An aspartate sits near the start of a helix in our target, the HTH araC/xylS-type domain-containing protein from Nylescharonvirus. It places a negative charge right beside a phenylalanine, so an antibody approaching this surface meets polar and oily chemistry side by side.

The target sequence: MARHPEYDHDFILNVSIQNISKGKSGLEFYKDAGFYSYRSFQQYLRRKGTSLRKIKKSLKGENNGVNRK

The starting binder, an antibody Fv: VH: QVQLQESGPGLVKPSETLSLTCTVSGGSITNIVYAWTWIRQSPGKGLEWIGHIYHSGSTNYNPSLKSRLTISIDTSKTQFSLKLSSVTAADTAIYYCVRGVARLYFDIWGQGTMVTVSS VL: DIQMTQSPSSLSASVGDRVTITCQASQDVRDNLNWYQQKPGKAPKLLIYDANKLQTGVPSRFSGSGSGTDFTFTISSLQPEDIATYFCQHGYRSPPAFGGGTKVEIK

In silico complex, binder last:
């Protein structure tokens, strides 16, 4: 089982944003996002056209007014 | 800077479809963390999250509205839209288009547009 | 669904007063509690996100605290321009939900 079947993309994205905002790595939180391995978490994000790196970069984007630090 | 503007008819007859468009200017709608969101406000229910759409086309809807609700995105026009079918007086509200950081918080709001459902 | 109970529903205070508004979630929302200001005829404006983080450009007299189910919003020294309705909102689970609002007036 690659991930918890009841965790949808919105949940996985929200958990990722919250943990990245707290300075945590994907290795620290992939289980909270519902994945049994870090590799399966990375693969899921890749299939969705994204990555933890892209999510982190998106949170630091120039055109948002949110202070994340 | 990013701005959101609602457009659409302010008066809709009962049983018809409410249709609104949000135009996003001053920025891109391709950022994966942004949920392009509809929220409404009425005296009876206060602020109510309707639903959102990501640039990918993925949607989430409030269960209370899901059977009547469609949210769509047109990336070529930098627009997203709301259709709410079979409206009643209970759907009378100010409708806001809103940029969410996912569903977590809502950092940019349109000015809102009043929609009245009346014969 | 998670309900947000906000109190008081209204309050009057003098300029310079410390104003405190509370919000209670029916279930644990962790830190995922935000505060908005809405002036008459305007859209809500985000002031505080993730319980206690100040949005860029928001005056430091605004603050938030709490976690889990009990949250507090504070204006340390009320100014005339702070007349507004204030809302809490959780984003922990779908659907996100808002409190009923607190109308703040100057007496």
């Amino acid at each position: 089982m690659a991930r918890h079947p009841e965790y949808d993309h919105d949940f996985i994205l929200n958990v990722s944003i919250q943990n990245i905002s707290k300075g945590k790595s994907g290795l620290e939180f992939y289980k909270d996002a519902g994945f049994y391995s870090y590799r399966s978490f990375q693969q899921y994000l890749r299939r969705k056209g994204t990555s933890l790196r892209k999510i982190k970069k998106s949170l630091k984007g120039e055109n948002n007014g949110v202070n994340r630090k | 800077q990013v701005q959101l503007q609602e457009s659409g008819p302010g008066l809709v007859k009962p049983s018809e479809t409410l249709s609104l468009t949000c135009t996003v200017s001053g920025g891109s709608i391709t950022n994966i963390v942004y949920a392009w969101t509809w929220i409404r406000q009425s005296p009876g229910k206060g602020l109510e999250w309707i639903g959102h759409i990501y640039h990918s086309g993925s949607t989430n809807y409030n269960p209370s509205l899901k059977s009547r609700l469609t949210i769509s995105i047109d990336t070529s026009k930098t627009q997203f839209s709301l259709k709410l079918s079979s409206v009643t007086a209970a759907d009378t509200a100010i409708y806001y288009c809103v940029r969410g950081v996912a569903r977590l918080y809502f950092d940019i709001w349109g000015q809102g547009t009043m929609v009245t459902v009346s014969s | 669904d998670i309900q947000m109970t906000q109190s008081p529903s209204s309050l009057s205070a003098s300029v310079g007063d410390r104003v405190t508004i509370t919000c209670q979630a029916s279930q644990d929302v962790r830190d995922n509690l935000n505060w908005y200001q809405q002036k008459p005829g305007k859209a809500p404006k985000l002031l505080i996100y993730d319980a206690n983080k100040l949005q860029t450009g928001v005056p430091s007299r605004f603050s938030g605290s709490g976690s889990g189910t009990d949250f507090t919003f504070t204006i340390s020294s009320l100014q005339p321009e702070d007349i507004a309705t204030y809302f809490c909102q959780h984003g922990y689970r779908s659907p996100p939900a808002f409190g009923g609002g607190t109308k703040v007036e100057i007496k």

Every structure and outcome here is a computed prediction, unconfirmed by experiment. Numbering runs sequentially along each chain, with binder residues marked heavy or light and all others belonging to the target. Each trial mutates the parent sequence, meaning the best design so far, and is compared with it.

## Trial 1: Heavy R103K

Heavy R103, in CDR-H3, forms a salt bridge with that aspartate, D10, and rests against N14. With lysine in its place, the antibody is predicted to bind far worse, and the mutation is dropped.

No reliable bound arrangement emerges, so there are no contacts to explain the loss. Lysine keeps the positive charge, which suggests that charge alone does not satisfy this position.

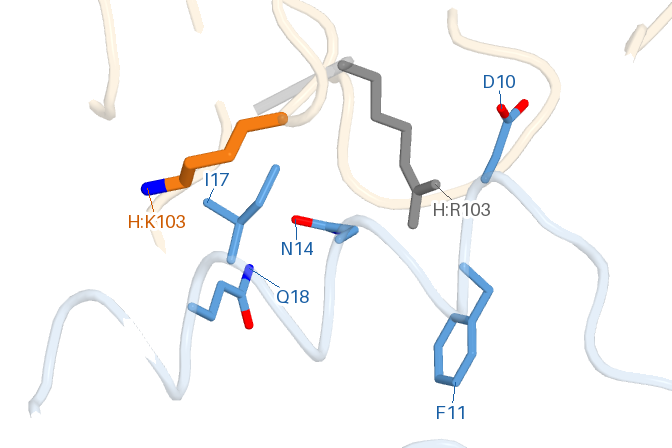
Heavy R103K, with the old side chain in gray, the new one in orange, and target residues including D10 and N14 in blue. Here and below, any dashes link polar atoms that lie close in one sampled model; the text goes by what most predictions agree on, which may be fewer bonds.

## Trial 2: Heavy R99K

Heavy R99, at the base of CDR-H3, only grazes N63. Changing it to lysine improves predicted binding, and heavy R99K enters the parent sequence.

The lysine brushes E62 instead. A positive group near this glutamate could help, but so faint a contact is a thin explanation.

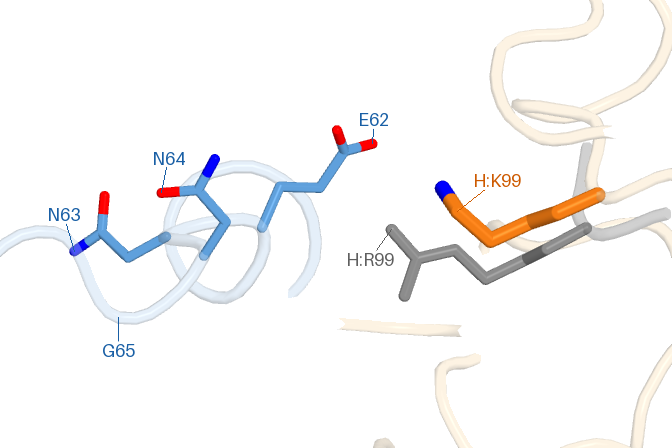
Heavy R99K near target E62 and N63.

## Trial 3: Heavy V33I and light R93F

Heavy V33 in CDR-H1 lies against I17 and S58, while light R93 in CDR-L3 skims Y7 and F11. When they become isoleucine and phenylalanine, respectively, binding is expected to strengthen. Both mutations carry forward.

The isoleucine's extra carbon extends its reach to L59, and the phenylalanine settles against E6, Y7 and F11. Elsewhere, heavy R103 gains a salt bridge to D8 and light D31 loses one to K22. Better coverage of hydrophobic surface is a plausible cause, though neither mutation can take the credit alone.

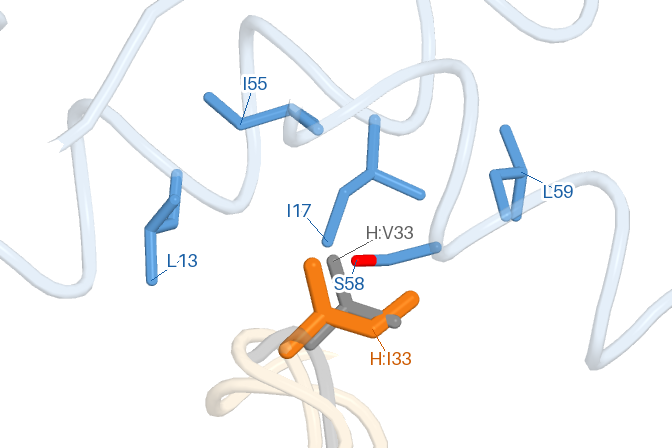
Heavy V33I among target I17, S58 and L59.

## Trial 4: Heavy R103L

Heavy R103 now forms salt bridges with D8 and D10, and its backbone hydrogen-bonds to N14. This trial puts leucine there, and modelled binding rises. Heavy R103L joins the parent sequence.

Leucine gives up the salt bridges but still leans on D10 and keeps the backbone bond. Light N32 also takes over from light D31 in bonding to Q18. Exposed salt bridges often earn little, since both partners must shed water, so a compact side chain that packs well may be the better bargain.

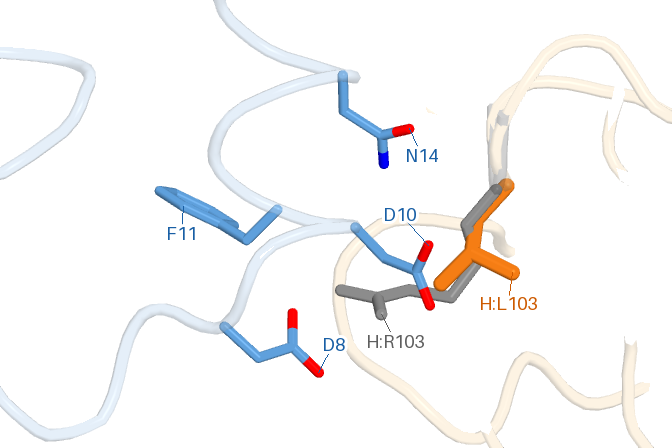
Heavy R103L beside target D8, D10 and N14.

## Trial 5: Heavy Y54D and heavy L104Y

Heavy Y54 in CDR-H2 hydrogen-bonds to D10 and presses on D10 and L13, while heavy L104 sits against N14, I17 and Q18. With aspartate at the first position and tyrosine at the second, predicted binding falls far below that of the parent sequence. Neither is kept.

Heavy D54 finds no lasting contact, and heavy Y104 retains only I17 and Q18. Heavy N31 also lets go of S58. Trading an aromatic ring for a negative charge near D10 looks costly, though the added bulk at heavy 104 may contribute.

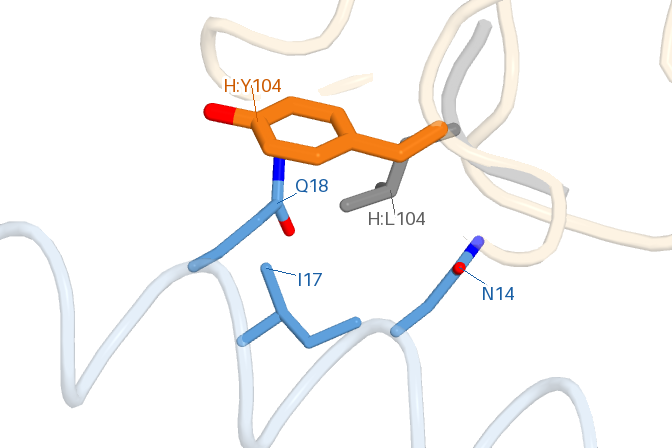
Heavy L104Y with target N14, I17 and Q18.

## Trial 6: Heavy N31I and heavy L103Y

Heavy N31 touches S58 and hydrogen-bonds to its backbone, and heavy L103 contacts D10 and N14. With isoleucine and tyrosine in their respective places, the antibody's predicted hold loosens, so the parent sequence stands.

Heavy Y103 actually touches more of the target, adding F11. Heavy I31, whose side chain cannot hydrogen-bond, scarcely reaches S58. That loss may outweigh the new packing, or the larger ring may fit less comfortably than its contacts suggest.

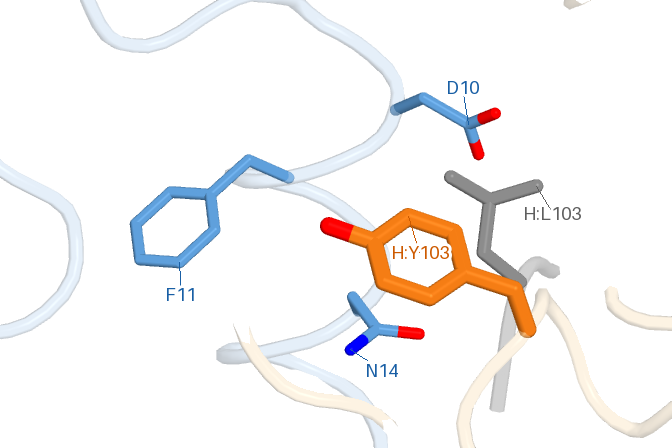
Heavy L103Y next to target D10, F11 and N14.

## Trial 7: Heavy I33M and light Y92W

Heavy I33 nestles among I17, S58 and L59, and light Y92 lies on F11. With methionine replacing the isoleucine and tryptophan the tyrosine, the antibody is predicted to bind far worse. Both are discarded.

Methionine reaches the same residues and tryptophan adds V15, yet heavy N31 loses its hydrogen bond and packing with S58. The longer or bulkier side chains may nudge CDR-H1 out of place, but the contacts hardly account for so large a drop.

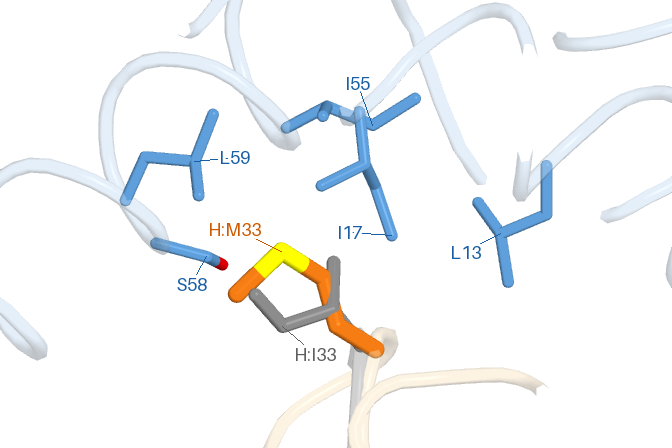
Heavy I33M facing target I17, S58 and L59.

## Trial 8: Heavy I32A and heavy S56Y

Heavy I32 rests on K54 and I55, whereas heavy S56 in CDR-H2 has no consistent partner. Shrinking the first to alanine and enlarging the second to tyrosine makes computed binding better. Both pass into the parent sequence.

Heavy Y56 hydrogen-bonds to H9 and spreads across H9, K48, G49 and T50. Heavy A32 gives up I55, keeps K54 and gains a backbone hydrogen bond to S58. The tyrosine's new footprint is an appealing explanation, but the alanine may also let its loop sit closer.

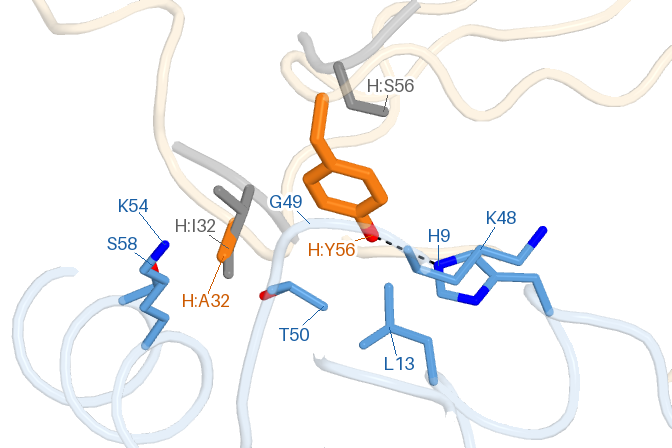
Heavy I32A and heavy S56Y with target H9, K48, G49, T50, K54 and S58.

## Trial 9: Light Y92M

Light Y92 sets its ring against F11. When it becomes methionine, binding is expected to stay about the same, and the tyrosine is retained.

Methionine makes only glancing contact with F11 and N14, while light N32 regains a hydrogen bond to Q18. Either the ring contributes little or that bond compensates.

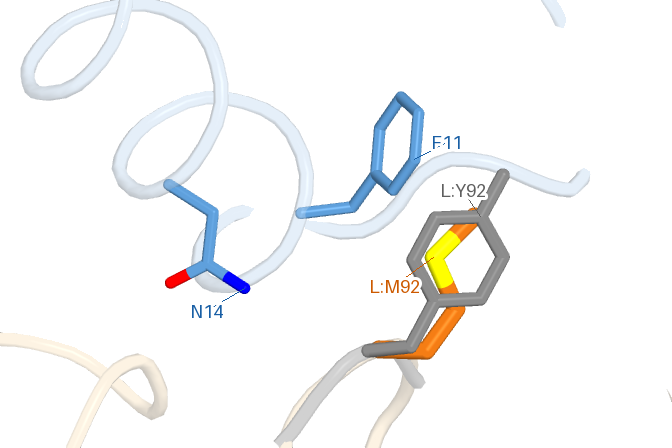
Light Y92M near target F11 and N14.

## Trial 10: Heavy Y105R

Heavy Y105 in CDR-H3 just brushes E62. With arginine there, modelled binding holds roughly steady, and the parent sequence is unchanged.

The arginine also does no more than brush E62. No salt bridge forms, probably because this position is poorly placed to bring the charges together.

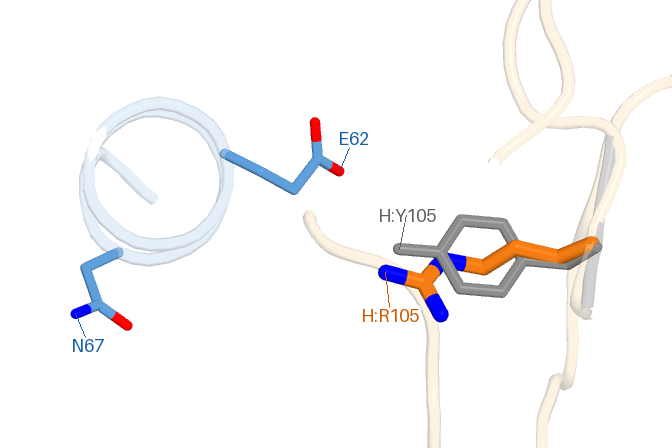
Heavy Y105R with target E62 and N67.

## Trial 11: Heavy K99R

Heavy K99 by now makes a salt bridge with E62. With the original arginine restored, predicted binding is about level with the parent sequence, which keeps its lysine.

Arginine makes the same bridge, and heavy A32 and heavy V101 pick up contacts with I55 and I17, respectively. Either positive residue now seems to serve, so lysine's advantage in trial 2 apparently depends on the surrounding sequence.

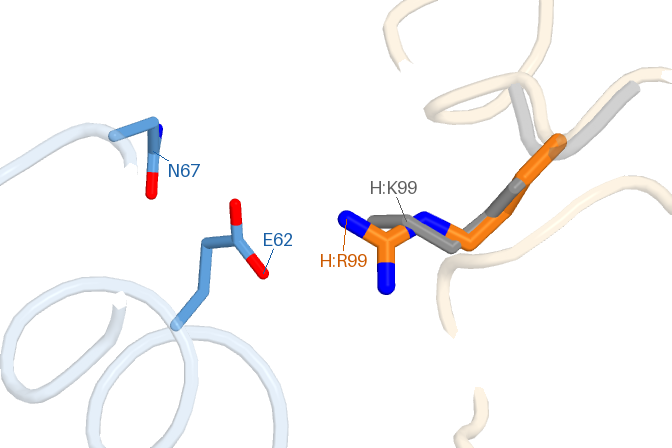
Heavy K99R beside target E62 and N67.

## Trial 12: Heavy L103G and light Y92F

Heavy L103 leans on D10 and bonds to N14 through its backbone, while light Y92 touches F11. With glycine and phenylalanine in their respective places, the computed hold on the target weakens. Neither carries forward.

Phenylalanine preserves the F11 contact, and glycine keeps the backbone bond but loses D10. Since light 92 tolerates methionine, glycine is the likelier cause, perhaps through lost packing and a floppier loop.

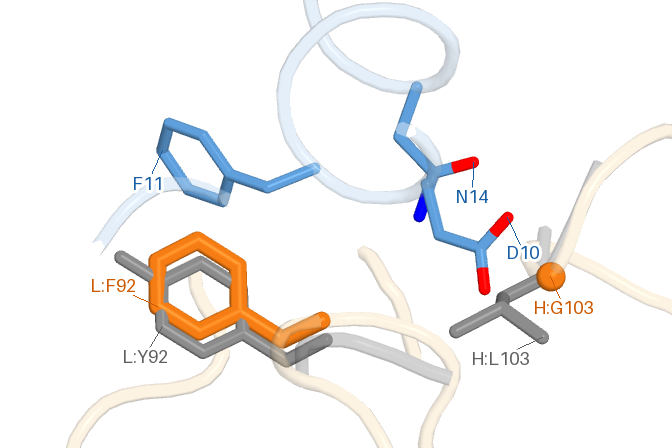
Heavy L103G and light Y92F around target D10, F11 and N14.

## Trial 13: Heavy Y54R and heavy Y105W

Heavy Y54 lies against H9 and L13 and hydrogen-bonds to D10, while heavy Y105 grazes E62. With arginine at the former and tryptophan at the latter, the antibody is predicted to bind far worse, and the pair is set aside.

Heavy R54 gains a salt bridge to D10 but abandons H9 and L13, and heavy W105 has no stable contact. Heavy Y56 loses its packing on H9, and CDR-H1 loses contacts with S58. A charge pair may be a poor substitute for the tyrosine's fit, although the tryptophan could share the blame.

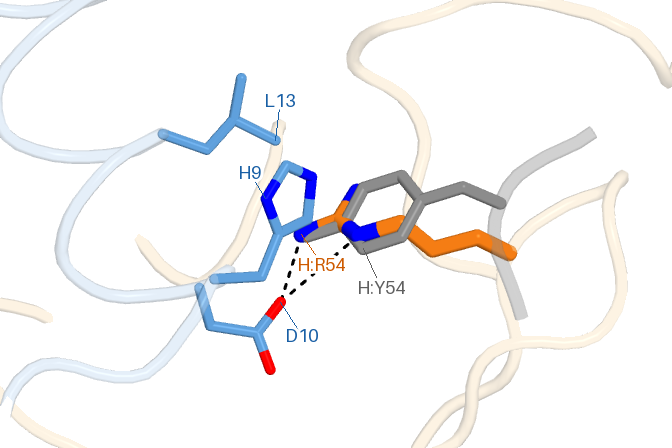
Heavy Y54R with target H9, D10 and L13.

## Trial 14: Heavy A32S

Heavy A32 touches K54 and makes a backbone hydrogen bond to S58. Serine here makes little difference to predicted binding, so alanine stays.

Serine keeps both contacts and adds a hydrogen bond to T50. That bond probably just replaces one to water, for little net gain.

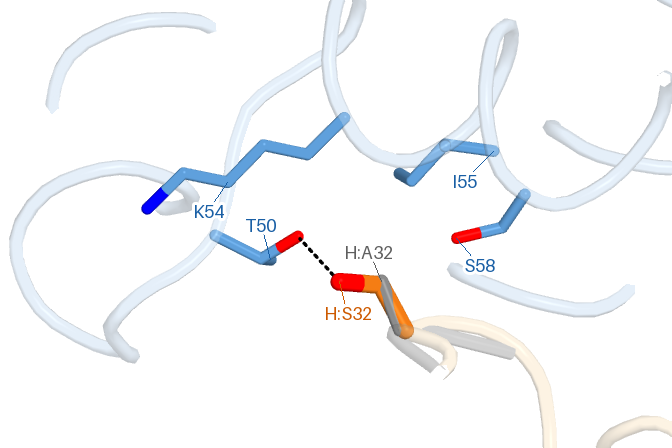
Heavy A32S near target T50, K54 and S58.

## Trial 15: Heavy N31S and heavy I33L

Heavy N31 touches and hydrogen-bonds to S58, and heavy I33 fits among I17, I55, S58, L59 and E62. When they become serine and leucine, respectively, binding is expected to remain much as it is. The parent sequence stands.

Serine preserves a hydrogen bond to S58. Leucine keeps every partner except I55, which heavy A32 picks up. Each replacement seems similar enough to do the same job.

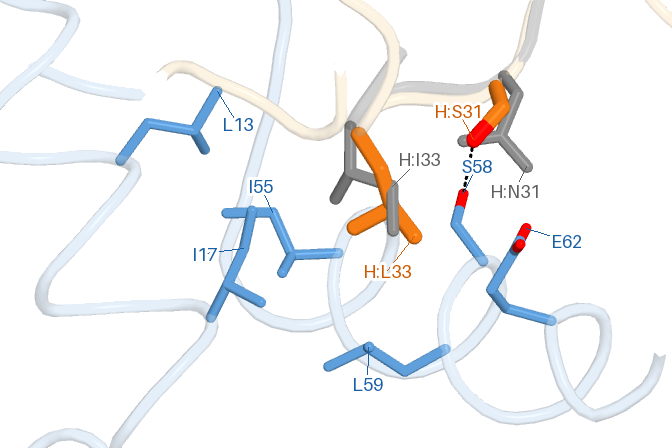
Heavy I33L and heavy N31S with target I17, I55, S58, L59 and E62.

## Trial 16: Heavy A102Y

Heavy A102 in CDR-H3 sits against L13. With tyrosine there, modelled binding drops sharply, and alanine is retained.

The ring touches L13, N14 and I17, but other residues pay for it. Heavy L103 loses its backbone bond to N14, heavy L104 its packing on N14, and heavy I33 its contact with I55. The likely reason is crowding, with the tyrosine pushing its neighbors off the target.

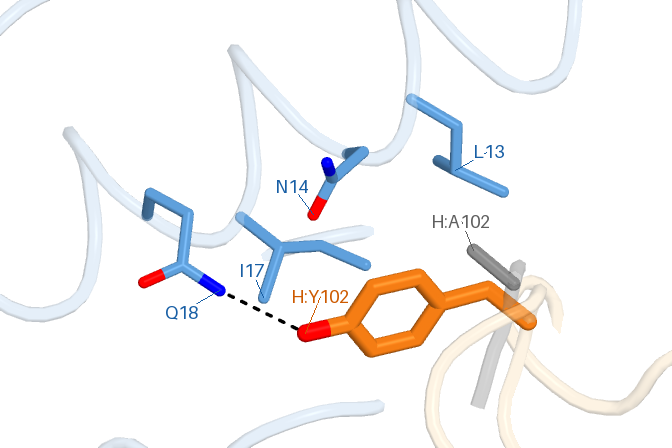
Heavy A102Y against target L13, N14 and I17.

## What this target wants

The best design overall comes from trial 8 and is predicted to bind far better than the starting antibody, with a confidently modelled interface. It carries heavy I32A, heavy V33I, heavy S56Y, heavy R99K, heavy R103L and light R93F.

Its sequence: VH: QVQLQESGPGLVKPSETLSLTCTVSGGSITNAIYAWTWIRQSPGKGLEWIGHIYHYGSTNYNPSLKSRLTISIDTSKTQFSLKLSSVTAADTAIYYCVKGVALLYFDIWGQGTMVTVSS VL: DIQMTQSPSSLSASVGDRVTITCQASQDVRDNLNWYQQKPGKAPKLLIYDANKLQTGVPSRFSGSGSGTDFTFTISSLQPEDIATYFCQHGYFSPPAFGGGTKVEIK

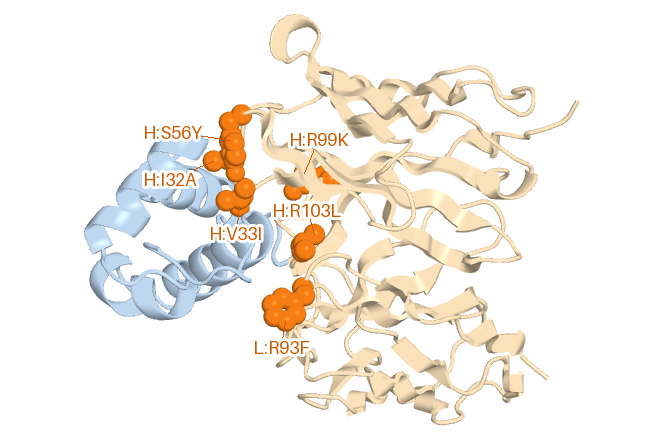
The whole final complex, with the target in pale blue, the binder in pale orange, and side chains that differ from the start as orange spheres.

Around D10, the predictions favor packing and neutral hydrogen bonds over salt bridges. Heavy H52, heavy Y54 and heavy N60 bond to the aspartate, and leucine at heavy 103 rests on it. Along the same helix, heavy 102 appears to need a small side chain, leaving heavy L103 and heavy L104 free to engage N14. Aromatic rings cover the flanks, with heavy Y56 at H9 and the K48 to T50 stretch and light F93 on F11, though each arrives alongside another mutation.

On the helix bearing S58, the predictions favor a hydrogen-bonding residue at heavy 31, a small one at heavy 32, a branched hydrophobic one such as isoleucine or leucine at heavy 33, and lysine or arginine at heavy 99 opposite E62.

They argue against bulk at heavy 102 and lysine at heavy 103. Paired mutations also cast doubt on a charge at heavy 54, glycine at heavy 103, and changes that pull heavy N31 away from S58. An added contact seems to be worth little when it disturbs those already in place.